# Shaping a minibinder against the Kin17 winged-helix-like domain

The surface our binder covers belongs to the winged-helix-like domain of the DNA/RNA-binding protein Kin17. It takes in an exposed strand edge, neighbouring helices bearing aromatic and charged side chains, and a polar loop. A 63-residue minibinder meets it with a strand, two helices and their adjoining loops.

Target: MGKDDFLTPKAIANRIKAKGLQKLRWYCQMCEKQCRDENGFKCHCSSESHQRQMILFADSPDKFINSYSTDFKKDFLNLLSRRFGTRRVGANTVYQEYISDRNHLHMNATIWNTLTDFVKYLGKEGICEVEETEKGWFIKWIDRRPETLARQEAFLKRERSERDEEEREQRQIQEQIERAKSQHNYTETVSY

Starting binder: MNPLSFPFTVIYPDGDIEEARKIIKRYHKEAFEYVKKNYSDEKRKYWEKFLKRQKEKDLLNIR

Folding the sequences together gives this model.
């Protein structure tokens, strides 16, 4: 119908969004810089600041990859613990929520090739209980925080104390019953 | 320009996997060519192995 207002910046942006032309994200994870398009990305990659970062990387690639891997693990586990606690949940369910944040650290910068590799790592390290099922991998975070361990210890101590008190009370009741039986043994009730 | 910048950047086309594959392959081809031309011996061997592994990860994690 009308093509009259296609020249305004807002109208152009709306038409691009409506056509789905904003399908590409040009992001430099090394510099944490979001670029608008491929030309912007190439300009950024040519910048002195980016080239300086790449020189540092080339000297010690494993240090950077290990740092990214540590940050990915931290961010993933923070999401897992906050949103799902110690409940059993599908690993892909957590991952889909993790990548929904536009600023998430991308897994391709880490030492893990796939989500499955990362899940297996979490199980091997004892960070999560992991299980492969027909519906995929499931994980359950193991809460070893000091305050949680302290609460568990206090609960167990109180439970033992309550059991000891119950056993002592039961013994007293049994003793009272036996004394009452000794005292009432002289009253013979045949019909009884 | 140092084409090695690509392995640390995210090009994440939302919903267009074919375009993403083409872009990833193109940038990795440029990176491999740069390494072959400008690096030698053990440095070239290290970076070729690194880029091969990174290309696989990029193609597996397009989203």

Every structure here is a model, and every binding outcome is a prediction from that model rather than a measurement.

## Round 1: S5L/V10Y

Q: Binder Ser5 rests on the target's Cys45, His50 and Met54, while binder Val10 pairs backbones with target Tyr27 and touches His106. Does S5L/V10Y cost us any predicted binding?

A: No, it gains, and becomes the current lead. Leu5 keeps only target Cys45, and Tyr10 only His106. An aromatic ring may suit that histidine, but the contacts alone don't explain the gain.

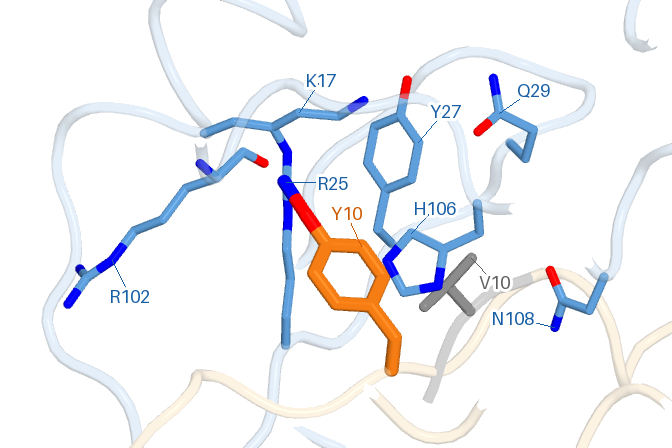
V10Y near target Tyr27 and His106, with the old side chain gray, the new one orange and target residues blue. Throughout, dashed lines are the polar contacts of just the one model drawn; the text follows the consensus of the predictions, so the two can differ.

## Round 2: I11T/Y12F

Q: Binder Ile11 lies against target Leu24, and binder Tyr12 against target Arg25. Is I11T/Y12F predicted to bind less well than the current lead?

A: Yes, less well. Thr11 shifts to target Trp26, and Phe12 pairs backbones with Arg25. Threonine may be too polar here, though either substitution could be responsible.

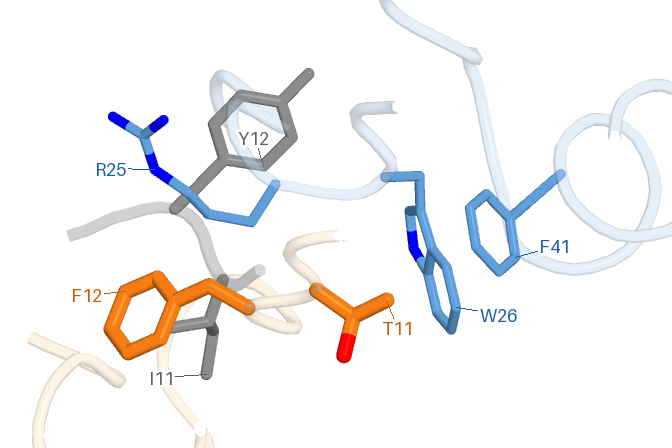
I11T/Y12F near target Arg25, Trp26 and Phe41.

## Round 3: Y12M/E19D

Q: Binder Tyr12 still touches target Arg25, and binder Glu19 leans on target Leu24. Should Y12M/E19D go forward for affinity maturation?

A: It is optional: predicted binding is about the same, and we keep the current lead. Met12 only grazes target Leu24, and Asp19 has no stable partner, so the old contacts seem dispensable for now.

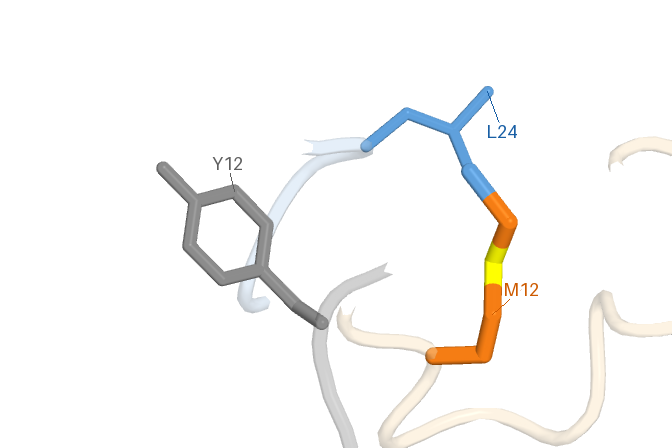
Y12M near target Leu24.

## Round 4: Y27V/N61S

Q: Binder Tyr27 touches the target's Trp26 and Lys42 and hydrogen-bonds to Glu38. Binder Asn61 meets target Met107 and bonds to the Asn113 backbone. How does Y27V/N61S affect the computed favourability of binding?

A: It drops sharply. Val27 loses steady contact, and Ser61 just brushes target Asn108. Both side chains are probably too short to reach the former partners.

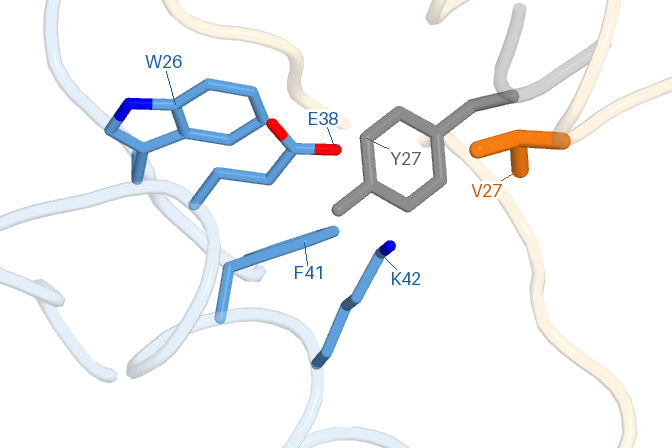
Y27V near target Trp26, Glu38 and Lys42.

## Round 5: F6S/F8W

Q: Binder Phe6 skims target Asn108, and binder Phe8 sits on target Met30. Is F6S/F8W predicted to make the binder stickier?

A: No, it is about unchanged, and we leave it behind. Ser6 touches target Met54, while Trp8 pairs backbones with target Gln29 and spreads over Met30, Phe57, Tyr68 and Ala109. A larger ring apparently fits, without a net benefit for the pair.

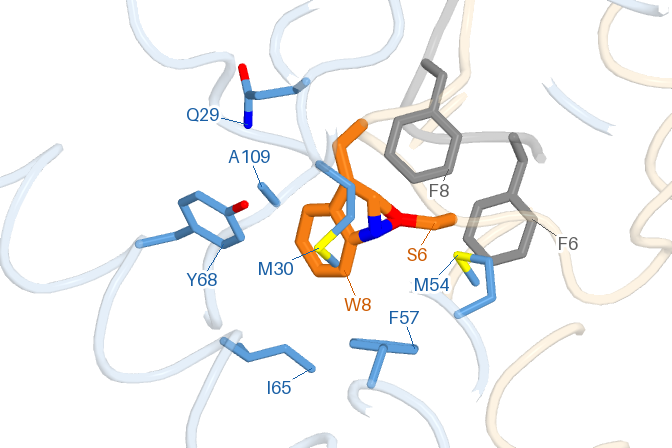
F6S/F8W near target Met30, Met54, Phe57 and Tyr68.

## Round 6: R63Q

Q: The binder's last residue, Arg63, lies against target Ile99. Good or bad for predicted binding: R63Q?

A: Very bad. Gln63 hardly reaches target Asn92, and binder Asp58 and Asn61 lose their hydrogen bonds to target Asn108 and Asn113. Arginine's length or charge may help position the end of this helix.

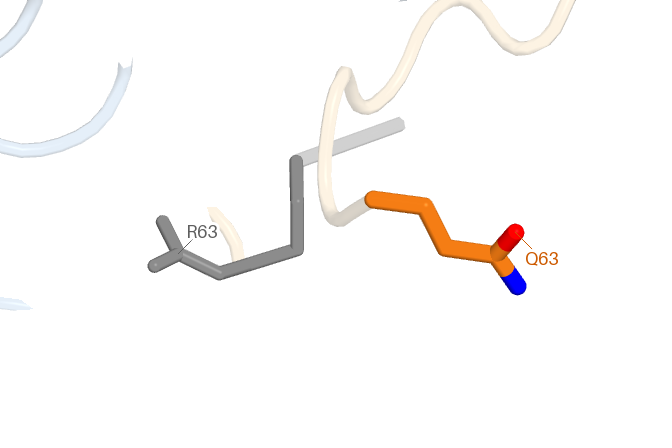
R63Q, with no target residue close enough to draw.

## Round 7: L5D/E19K

Q: Binder Leu5 touches target Cys45, and binder Glu19 touches target Leu24. Does L5D/E19K carry a cost in predicted binding?

A: No, binding improves, and this becomes the current lead. Both contacts survive, while Asp5 adds a hydrogen bond to target His50 and Lys19 adds one to the target's Gln22 backbone. Binder Thr9 also gains a backbone bond with target Asn108. Any of these could contribute.

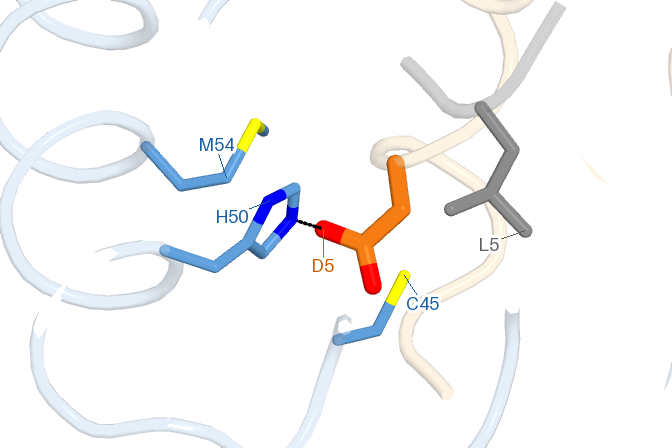
L5D near target Cys45, His50 and Met54.

## Round 8: D5E/K19M

Q: Binder Asp5 and Lys19 hold those bonds to target His50 and Gln22. Do we expect D5E/K19M to bind less well than the current lead?

A: Yes, far less well. Glu5 only skirts target Gln51 and Met54, and Met19 keeps just Leu24. Binder Met1 and Phe6 lose packing too. Glutamate probably overshoots the histidine, and methionine cannot donate lysine's hydrogen bond.

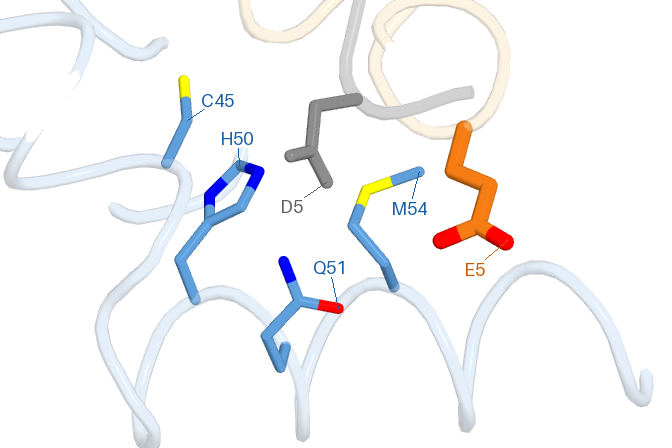
D5E near target Cys45, His50, Gln51 and Met54.

## Round 9: Y27W

Q: Binder Tyr27 rests on target Trp26 and hydrogen-bonds to Glu38. Does Y27W belong in affinity maturation?

A: No, it is predicted to undermine binding severely. Trp27 keeps the packing and adds target Phe41, but the Glu38 bond disappears, and binder Met1 and Tyr12 lose contacts. Extra bulk seems a poor exchange for a well-placed hydroxyl.

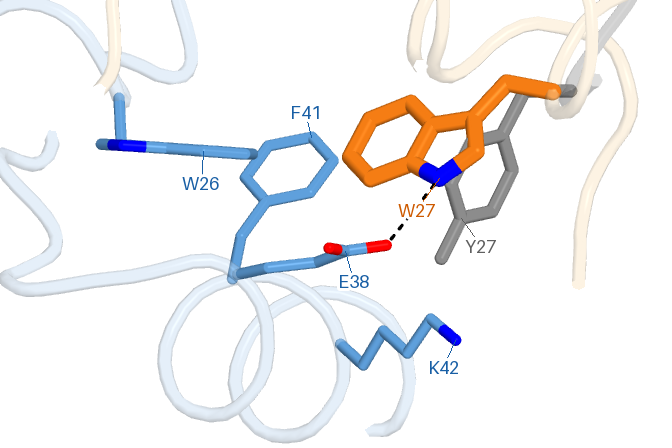
Y27W near target Trp26, Glu38 and Phe41.

## Round 10: M1Q/L4F

Q: Binder Met1 covers the target's Phe41, Lys42 and Cys45, while binder Leu4 scarcely meets target Met54. What does M1Q/L4F do to the modelled favourability of binding?

A: It goes down. Phe4 settles on target Met54 and Ala58, but Gln1 finds no lasting contact. The new packing may not repay the loss of methionine's nonpolar cover.

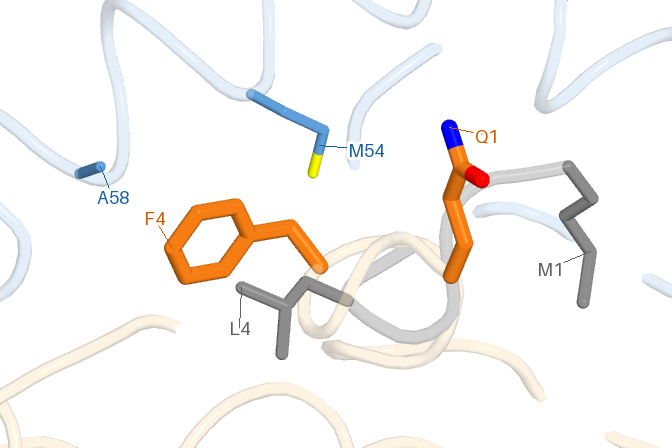
M1Q/L4F, with target Met54 and Ala58.

## Round 11: T9M/Y12F

Q: Binder Thr9 touches target Trp26 and Phe41 and makes a backbone bond with Asn108. Binder Tyr12 now lies along target Arg25, Tyr27 and Gln34 and hydrogen-bonds to His106. Should we expect T9M/Y12F to be stickier?

A: No, much less sticky. Met9 touches target Cys28 and Phe41 without the Asn108 bond. Phe12 keeps its pairing with Arg25 but merely rests on His106. Either lost bond may matter, although round 3 tolerated losing this tyrosine in an earlier lead.

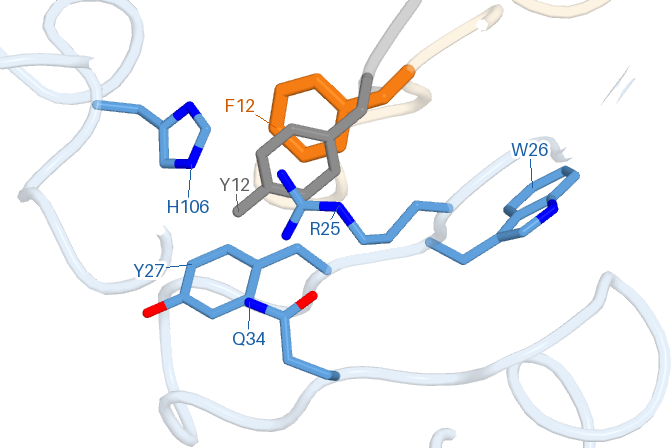
Y12F near target Arg25, Tyr27, Gln34 and His106.

## Round 12: F8M/Y10N

Q: Binder Phe8 pairs backbones with target Gln29 and fills a patch including Met30, Phe57, Ile65 and Tyr68. Binder Tyr10 lies on target His106. Is F8M/Y10N good or bad for computed binding?

A: Bad. Asn10 gains hydrogen bonds to target Gln29, Asn108 and Ala109, but Met8 covers less of the patch and loses the pairing. New polar bonds, which must displace water, may not make up for the buried ring.

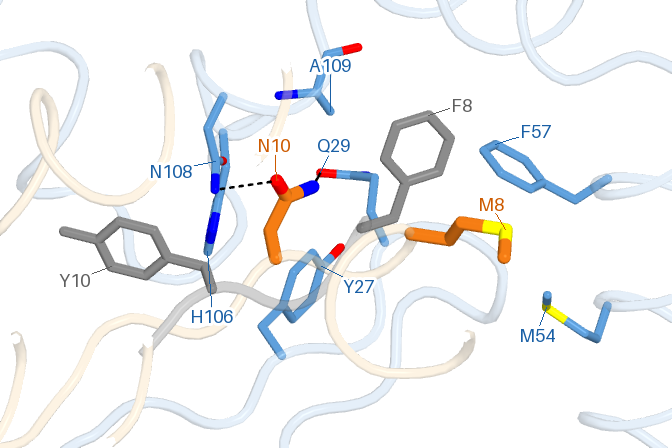
F8M/Y10N near target Gln29, Phe57, His106 and Asn108.

## Round 13: I11A

Q: Binder Ile11 nestles against target Leu24 and Trp26. Does I11A cost us anything in modelled binding?

A: Yes, a great deal. Ala11 pairs with target Tyr27 instead, and binder Phe8 loses its backbone bond to Gln29, suggesting the strand slips. As round 2 hinted, a bulky nonpolar side chain probably anchors it.

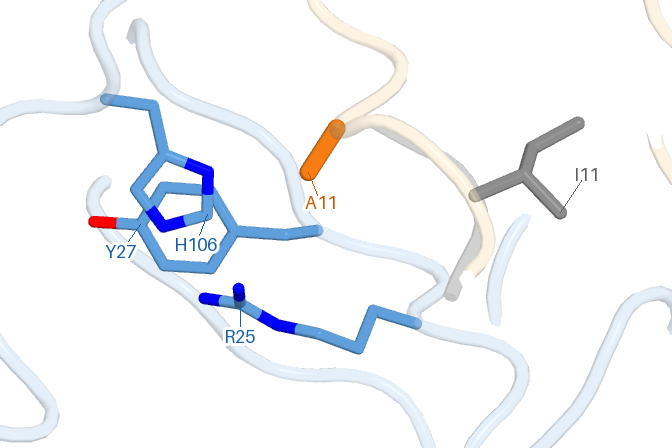
I11A near target Arg25, Tyr27 and His106.

## Round 14: P7I

Q: Binder Pro7, in the loop before the strand, has no consistent target contact. Is P7I predicted to bind less well than the current lead?

A: No, it binds better and takes over as the current lead. Ile7 reaches target Phe57. That hydrophobic contact, or freeing the loop from proline's constraint, may outweigh a few contacts lost elsewhere.

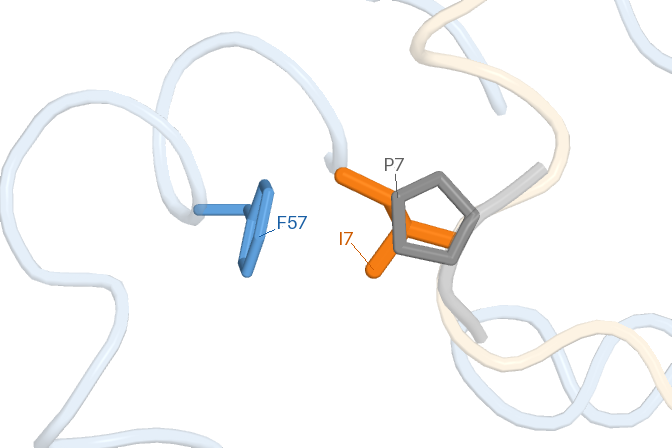
P7I near target Phe57.

## Round 15: D14N/Y27Q

Q: Binder Asp14 forms a salt bridge with target Arg25, and binder Tyr27 still touches target Trp26 and bonds to Glu38. Should affinity maturation take up D14N/Y27Q?

A: No, predicted binding weakens. Asn14 trades the salt bridge for a hydrogen bond to the target's Lys23 backbone, and Gln27 keeps only Trp26. Every replacement for binder Tyr27 loses the Glu38 bond, a likely contributor here too.

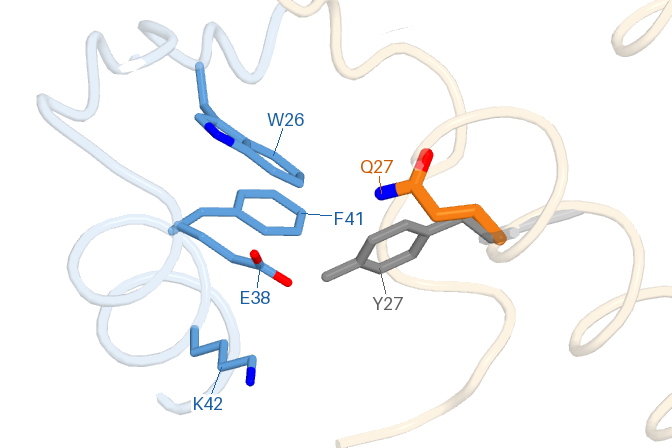
Y27Q near target Trp26, Glu38 and Phe41.

## The final design: S5D/P7I/V10Y/E19K

The best design is the lead from round 14, which also carries changes from rounds 1 and 7. It is predicted to bind far better than the start, with a confidently modelled interface.

Final binder: MNPLDFIFTYIYPDGDIEKARKIIKRYHKEAFEYVKKNYSDEKRKYWEKFLKRQKEKDLLNIR

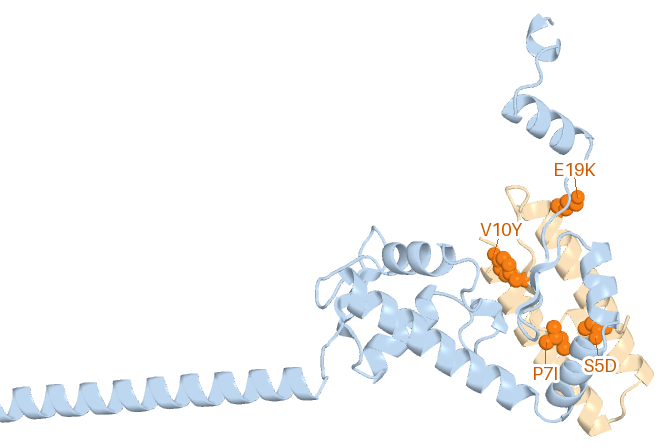
The final complex, with the target pale blue, the binder pale orange and side chains that differ from the start as orange spheres.

## What this target wants

The predictions favor a binder whose backbone pairs with target Arg25, Tyr27 and Gln29, flanked by nonpolar side chains. They support binder Ile11 against target Leu24 and Trp26, and Ile7 with an aromatic residue at position 8 around target Phe57. Binder Tyr27 has the clearest polar role, reaching target Glu38 while packing on Trp26, and binder Arg63 is worth keeping.

With less certainty, because they change in pairs, the models favor binder Asp5 at target His50, Lys19 at the target's Gln22 backbone, Tyr10 at target His106 and Met1 over target Phe41. They also lean toward retaining binder Thr9, Asp14 and Asn61.

They argue against shrinking binder position 11, replacing binder Tyr27 even with a larger ring, and loosening the second helix from target Asn108 and Asn113. Added contacts seldom pay in these models when established anchors give way.